# Mutating a minibinder against the Tensin-2 PTB domain

The target was the PTB domain of mouse Tensin-2.

Target sequence: ACSVLYLTSVETESLTGPQAVAKASSAALSCSPVPVPAIVHFKVSAQGITLTDNQRKLFFRRHYPVNSITFSSTDPQDRRWTNPDGATSKIFGFVAKKPGSPWENVCHLFAELDPDQPASAIVTFITKVLLGQR

Starting binder sequence: GISKEEMIEIAKKVIELAKKLLGVKILMVQLIDDEEDDETWIEIIAKNIDFNLEGYALEIVFIDKDGNPKYRKLNSDDEDFWDKLEEVFKEFQ

Structure prediction before any mutation:
């Protein structure tokens, strides 16, 4: 488990895979005015992904069951999120089925926050634990 | 402590009160039993308002009329729990 920056969630309809992550990255990076991201606790287990909103800005806790998660990657164009101090962070996301809509997906997009937990490590762990890629 | 069945019954009453006072459509209800961390909770999602019930703790995050996020925490074991919840819902109205 680690802290990350939650950037946005983007409905991607039937789209999953790298292009869904790219769509969400484009939306986050083009937003005006630039939103203030929320710090969330990001936990991966065999049962899925659990997000906890440490600042209570959007939600308290949300769980995405393993059977709803279809894809995860870093931004395929390697675009970076610019923090208020000017430093940049890698962007990553996961795609999950929308509740009650089995043909619709949402891409949830984040930026790395903890230097000991880079985006690539988080994506690798999601892929290994949840998507069955070994 | 509180049983899984008791949490479910509280969640049902929370949903009914939210529908009655706020007119919201419930988008998702799920019970999460995370054996790895030994945590069990109920998650209820509606437009602009989310509930999280774990044990006696009901945590509520909602977006008010002005677009500002608000957070409230209530204890279902309190004698005035339902009165307090009704007051929270009036804030969201």
């Amino acid at each position: 488990a680690c802290s990350v920056l939650y950037l946005t969630s983007v409905e991607t309809e039937s789209l999953t895979g790298p292009q869904a992550v790219a769509k969400a990255s484009s939306a986050a990076l083009s937003c005006s005015p630039v939103p203030v991201p929320a710090i969330v606790h990001f936990k991966v287990s065999a049962q899925g992904i659990t997000l906890t909103d440490n600042q209570r800005k959007l939600f308290f806790r949300r769980h995405y069951p393993v059977n709803s998660i279809t894809f995860s990657s870093t931004d395929p164009q390697d675009r970076r999120w610019t923090n208020p101090d000017g430093a940049t962070s890698k962007i990553f996301g996961f795609v999950a089925k929308k509740p009650g809509s089995p043909w619709e997906n949402v891409c949830h997009l984040f930026a790395e926050l903890d230097p000991d937990q880079p985006a690539s490590a988080i994506v690798t762990f999601i892929t290994k634990v949840l998507l069955g890629q070994r | 402590g509180i049983s899984k069945e008791e949490m479910i019954e509280i969640a049902k009453k929370v949903i009914e009160l939210a529908k009655k006072l706020l007119g919201v459509k419930i988008l998702m209800v799920q019970l999460i039993d995370d054996e790895e961390d030994d945590e069990t909770w109920i998650e209820i999602i509606a437009k602009n308002i989310d509930f999280n019930l774990e044990g006696y703790a009901l945590e509520i995050v909602f977006i008010d009329k002005d677009g500002n996020p608000k957070y409230r925490k209530l204890n279902s074991d309190d004698e005035d729990f339902w009165d307090k919840l009704e007051e929270v819902f009036k804030e969201f109205q």

All structures were computer models, and every effect on binding was predicted from them rather than measured.

## The binder's sheet opposite target Lys43 and Arg61

Step 1 combined E35N and N52L. Binder Glu35, in a loop, only grazed target Gln47. Binder Asn52, on strand 3, lay against target Phe60 and hydrogen-bonded to Arg61, including its backbone. The predicted effect was strongly negative, and the starting design remained the parent. The mutant could not be placed reliably on the target, so there were no new contacts to read. Lost loop charge or lost hydrogen bonds might have contributed, but neither mutation could be blamed alone.

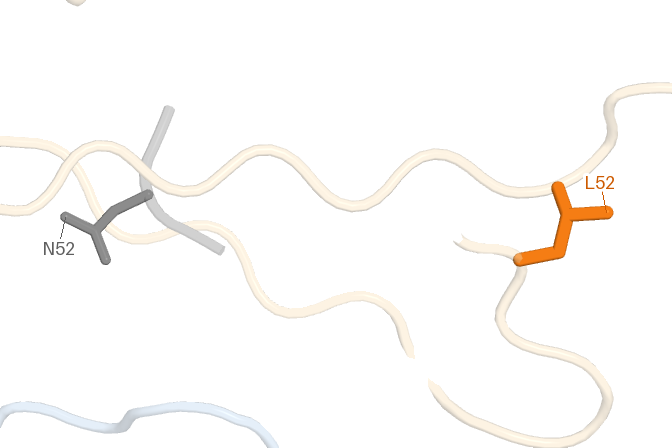
N52L with the old binder laid onto the new pose, the old side chain gray and the new one orange; target residues, blue in close-ups, are too distant to be drawn here. Dashes in these pictures mark polar contacts in a single prediction; the text counts only contacts that most of the models share.

Step 2 paired D37Y with E43S. The binder's loop residue Asp37 formed a salt bridge with target Lys43, while Glu43, on binder strand 2, rested against target Arg62 and hydrogen-bonded to the backbone of His63. The pair was predicted to be damaging and was dropped. No dependable bound arrangement emerged. Tyrosine lacks the charge for a salt bridge and serine was probably too short to reach the target backbone, so either loss could have mattered.

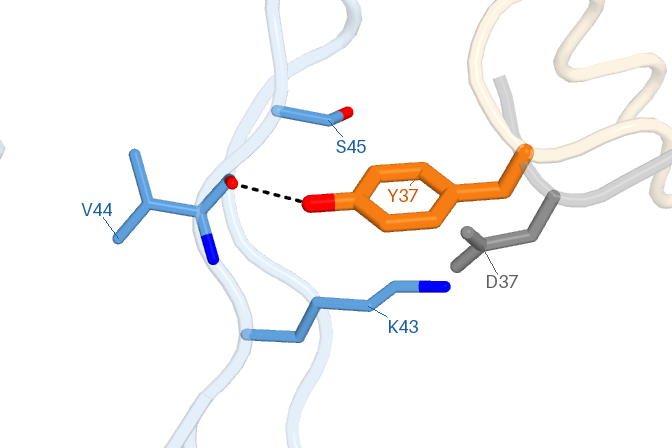
D37Y, shown with target Lys43, Val44 and Ser45.

Step 3 made the single mutation W41D on binder strand 2, where the tryptophan had covered target Thr50 and Arg61. This was predicted to be severely damaging, and Trp41 stayed. The binder's position on the target became uncertain. Although aspartate could in principle pair with an arginine, the site probably depended on the broad indole ring, which can bury surface that a small, charged side chain cannot.

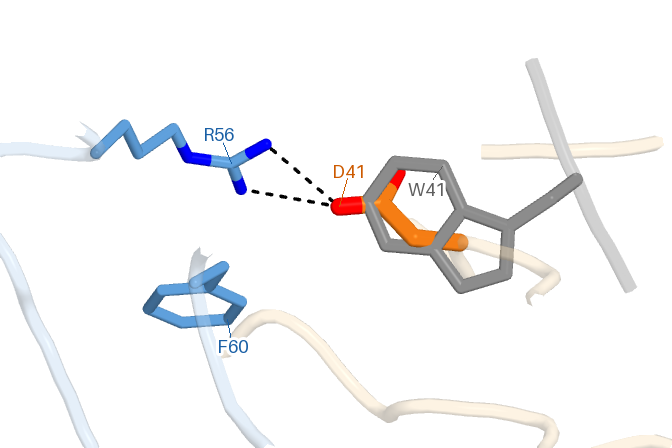
W41D with the old binder laid onto the new pose, alongside target Arg56 and Phe60.

In step 4, E54D shortened an acid on binder strand 3 that formed a salt bridge with target Arg61. The predicted effect was neutral, and the parent kept Glu54. Asp54 made the same bridge, while binder Asp50 gained contact with target Phe59 and a hydrogen bond to the Phe60 backbone, to no net benefit. The flexible arginine could apparently meet an acid of either length.

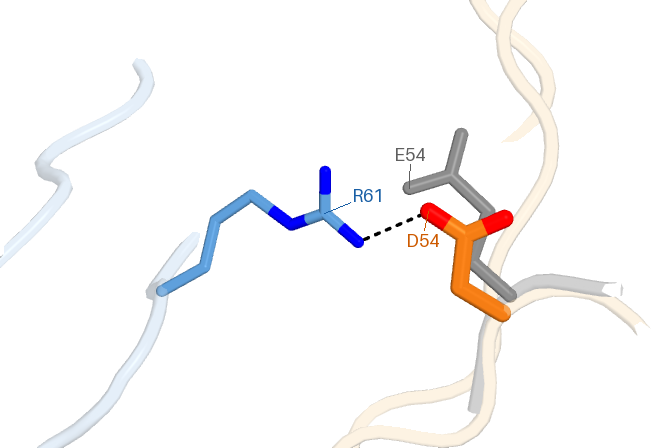
E54D beside target Arg61.

## Around target Phe60 and His63

Step 5 introduced I32Q and V61F. Ile32, on binder strand 1, leaned on target His63, and Val61, on binder strand 4, nestled against the target loop at Arg56, Leu58, Phe59 and Phe60. The predicted effect was negative, so neither mutation was kept. The modelled complex was too uncertain to assign contacts. Glutamine may have weakened a nonpolar contact, or phenylalanine may have crowded the loop; the step did not separate these possibilities.

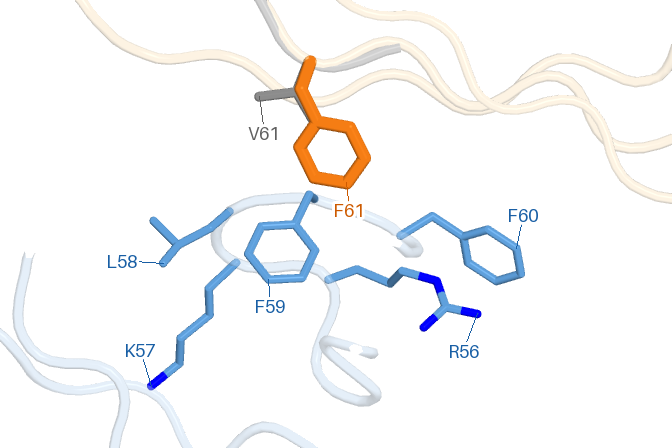
V61F with the old binder laid onto the new pose, next to the target loop from Arg56 to Phe60.

Step 6 tested E43Q, at the binder glutamate that touched target Arg62 and hydrogen-bonded to the His63 backbone. It was predicted to be slightly advantageous, and the mutant became the parent. Gln43 preserved those interactions and also settled against His63. Elsewhere, binder Gln30 reached target Pro65, binder Glu39 bridged to target Lys43, and binder Trp41 met target His63, although binder Val61 lost touch with target Arg56. An amide has the reach of glutamate but can donate as well as accept hydrogen bonds, and is cheaper to bury, which may have suited a position against the target backbone.

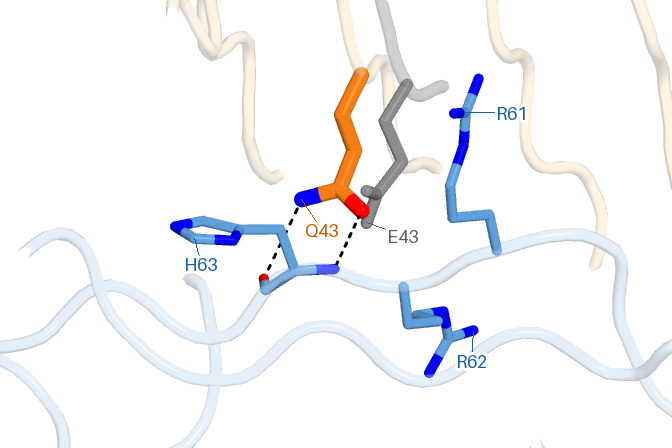
E43Q with target Arg61, Arg62 and His63.

Step 7 applied N52L alone, replacing the binder asparagine that touched target Phe60 and hydrogen-bonded to Arg61. The mutation was predicted to be tolerated, with no real gain, and was not carried forward. Leu52 lay against both target residues without the hydrogen bonds. The binder also lost the links from its Gln30, Asp33 and Glu39 to target Pro65, Gln47 and Lys43, respectively. Nonpolar contact seemed able to stand in for polar bonding here. That cast suspicion on E35N, or on the combination, in step 1, though the parent had changed since then.

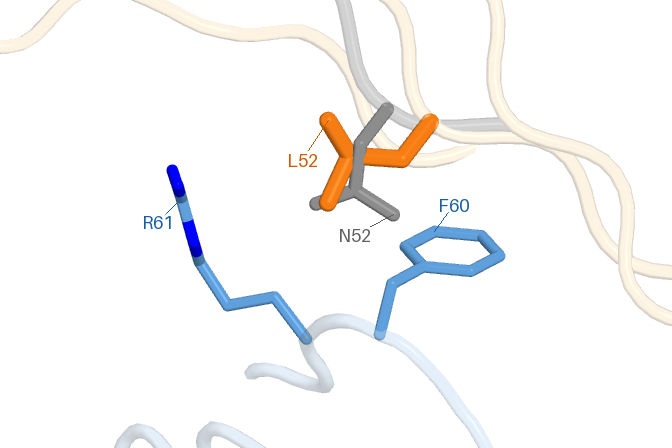
N52L beside target Phe60 and Arg61.

## The binder's strands near target Pro65, His63 and Arg56

Step 8 changed binder strand 1 with Q30L and D34Q. Gln30 had been in contact with target Pro65, and Asp34 had formed a salt bridge with target Lys43. Together they had a large negative predicted effect, and the parent stood. No trustworthy placement of the binder was found. Removing a charge partner of Lys43 was a plausible cause, but a poor fit of the branched leucine could not be excluded.

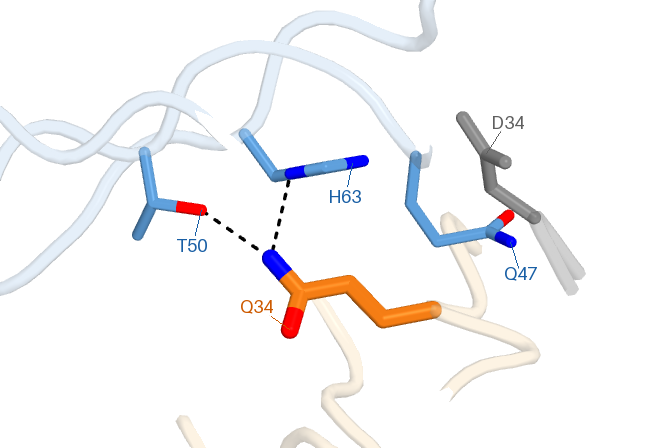
D34Q with the old binder laid onto the new pose, shown with target Gln47, Thr50 and His63.

Step 9 brought together Q30A and Y71Q. In the parent, binder Gln30 touched target Pro65, and Tyr71, on binder strand 5, lay against target Arg56 and Phe60. The predicted effect was slightly positive, and both mutations passed into the parent. Ala30 made no lasting contact, whereas Gln71 stayed against Phe60 and hydrogen-bonded to the Arg56 backbone. Binder Met28 left target Pro99, and binder Asn52 lost its contact with target Phe60 and a hydrogen bond to Arg61. The new backbone bond may have outweighed these losses, but this step alone could not assign the credit.

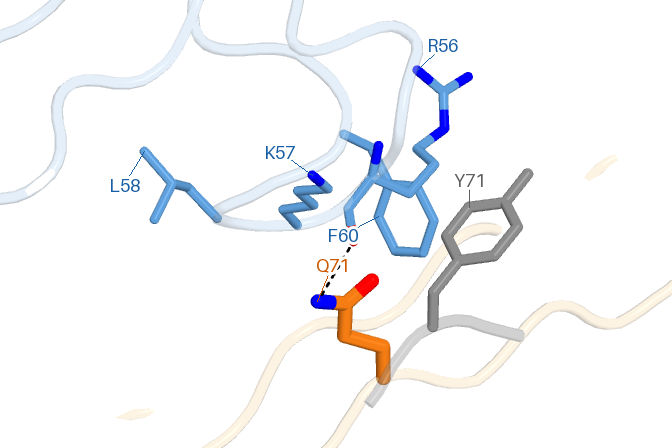
Y71Q with target Arg56, Lys57, Leu58 and Phe60.

In step 10, Q43V replaced the binder glutamine that rested on target His63 and hydrogen-bonded to its backbone. Valine was predicted to be highly damaging, so Gln43 was retained. The mutant had no well-defined position on the target. Valine generally suits a strand, but its short side chain cannot hydrogen-bond. Along with the results for glutamate and, less directly, serine, this suggested that the position needed a long side chain with a polar tip.

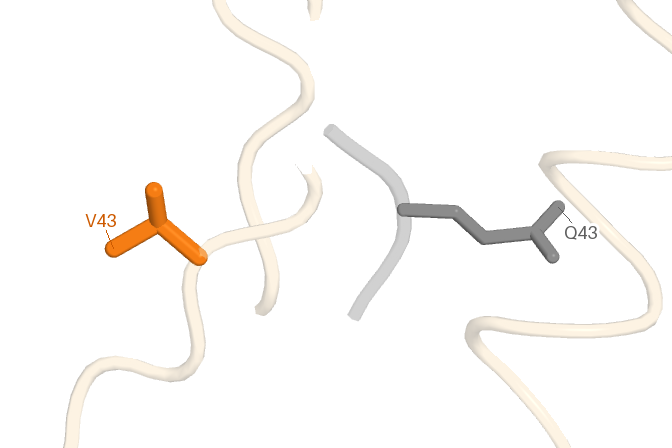
Q43V with the old binder laid onto the new pose and no target residue near enough to be drawn.

Step 11 was the reversion A30Q, at a binder alanine that had no persistent partner on the target. A small positive effect was predicted, and the parent now carried E43Q and Y71Q. Gln30 again reached target Pro65, and that recovered contact probably explained the gain. It also implied that the benefit in step 9 had come from Y71Q rather than from the alanine.

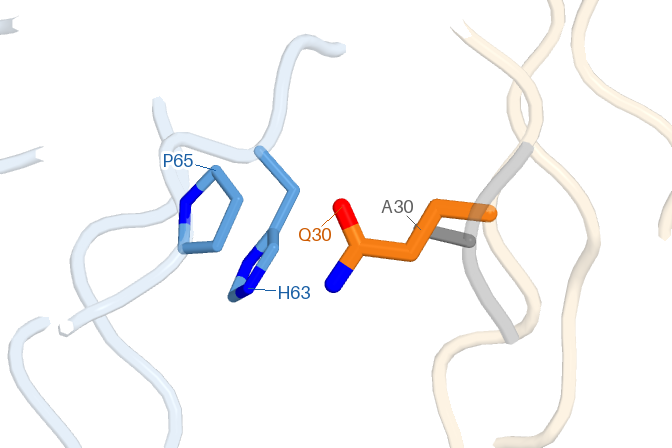
A30Q near target His63 and Pro65.

Step 12 combined Q30M with Q71Y. Binder Gln30 sat against target Pro65, while binder Gln71 only brushed target Arg56 in this parent. The pair was predicted to be mildly advantageous and was adopted. Met30 contacted target His63 and Pro65, but Tyr71 held no consistent contact. Binder Met28 regained target Pro99; binder Glu39 lost its bridge to target Lys43, and binder Gln43 no longer packed against target His63. The new parent differed from that of step 6 only by Q30M, so the small intervening gains pointed to methionine, whose flexible nonpolar chain could plausibly adapt to the proline and histidine rings.

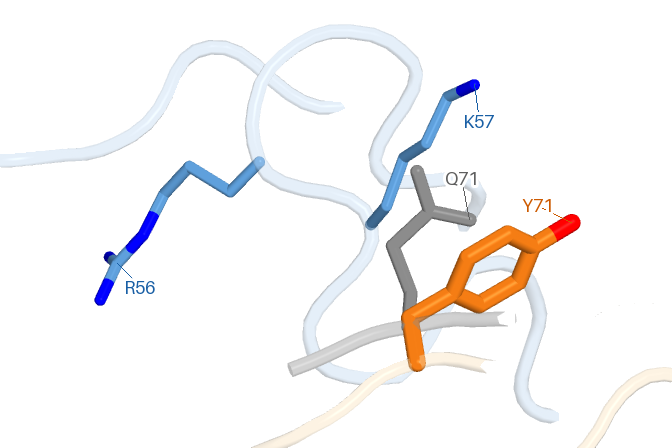
Q71Y with target Arg56 and Lys57.

## The target's Phe59 loop and neighbouring Arg62

Step 13 made V61L on binder strand 4, where the valine's contact in this parent was target Phe59. The predicted effect was negligible, and Val61 stayed. Leu61 touched both Phe59 and Phe60. Binder Leu27 formed a backbone-to-backbone hydrogen bond with target Gly100, and binder Tyr71 bonded to the backbones of target Arg56 and Lys57, while binder Asn52 lost its bond to the target Arg61 backbone. The loop seemed to accommodate a slightly larger aliphatic residue, but the added contacts brought no predicted advantage.

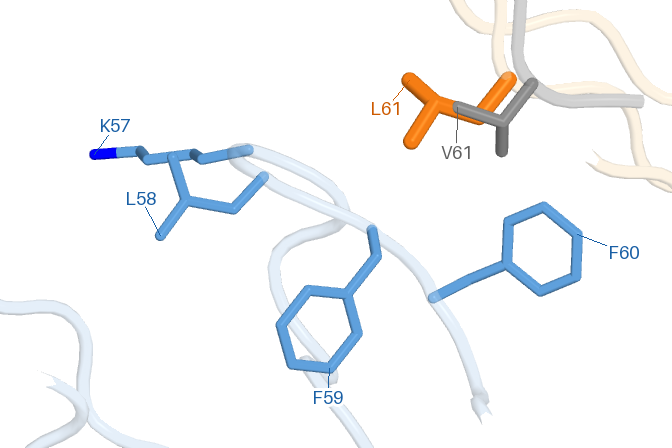
V61L beside target Lys57, Leu58, Phe59 and Phe60.

Step 14 introduced I45W on binder strand 2, where isoleucine lay against target Arg62 and Pro99. The predicted effect was strongly positive, and the mutant became the parent. Trp45 stayed on Arg62 and reached target Tyr64 in place of Pro99. Binder Gln43 and Val61 recovered their packing against target His63 and Arg56, respectively. Binder Leu27 lost target Pro99, binder Met30 lost target His63, and binder Asn52 gave up its bond to the target Arg61 backbone. The large indole probably covered the arginine and tyrosine better than isoleucine could, perhaps with cation–π and aromatic interactions.

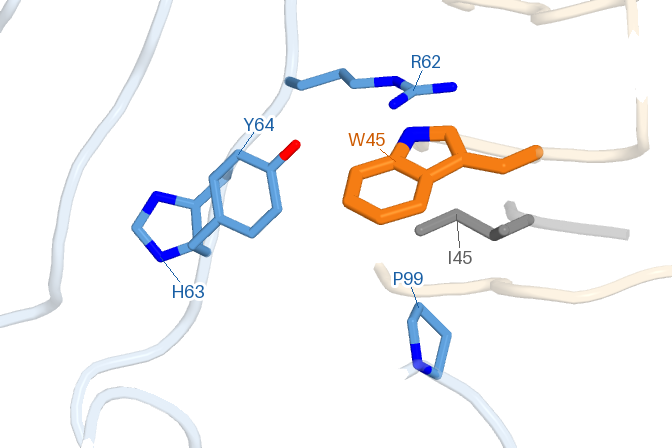
I45W with target Arg62, His63, Tyr64 and Pro99.

Step 15 tested V61N, at a binder valine that now contacted target Arg56, Leu58, Phe59 and Phe60. It was predicted to be very damaging and was discarded. Asn61 touched Phe59 and hydrogen-bonded to the Phe60 backbone, but the rest of the valine's packing disappeared, as did the contact of binder Pro69 with target Lys57. Binder Asn52 regained its bond to the target Arg61 backbone, and binder Glu59 formed a salt bridge with target Arg56. These polar gains apparently could not repay the loss of nonpolar contact with a largely hydrophobic stretch of loop.

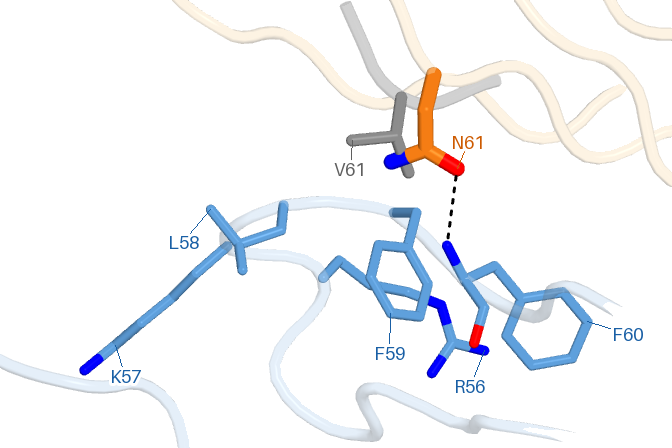
V61N next to the target loop from Arg56 to Phe60.

## The whole interface

The best design came from step 14. It carried Q30M, E43Q and I45W, whose combined predicted effect relative to the start was strongly positive, and its interface was modelled with confidence.

Final binder sequence: GISKEEMIEIAKKVIELAKKLLGVKILMVMLIDDEEDDETWIQIWAKNIDFNLEGYALEIVFIDKDGNPKYRKLNSDDEDFWDKLEEVFKEFQ

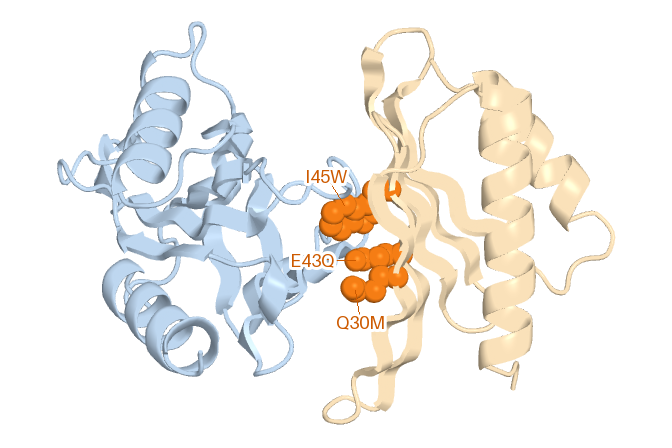
The final complex, with the target pale blue, the binder pale orange and the side chains that differ from the start as orange spheres.

The predictions favored a binder sheet that covered the target strand from Arg61 to Pro65 with large side chains. The clearest support was for binder Trp41 over target Thr50 and Arg61, and binder Trp45 over target Arg62 and Tyr64. Between them, binder position 43 did best with glutamine, long and polar enough to bond to the target His63 backbone. Binder position 61 called for an aliphatic residue, valine or leucine, against the target's Phe59 loop. Methionine at binder position 30, beside target Pro65, appeared to add a smaller benefit.

Around this core, the favored design kept binder Asp34 and Asp37 opposite target Lys43, though those acids were only ever mutated alongside other residues. There was more freedom at binder position 54, which accepted either acid, and position 52, which accepted asparagine or leucine. The predictions argued against a small acid in place of Trp41, a short side chain at position 43, and a polar residue such as asparagine at position 61, even when it brought new hydrogen bonds.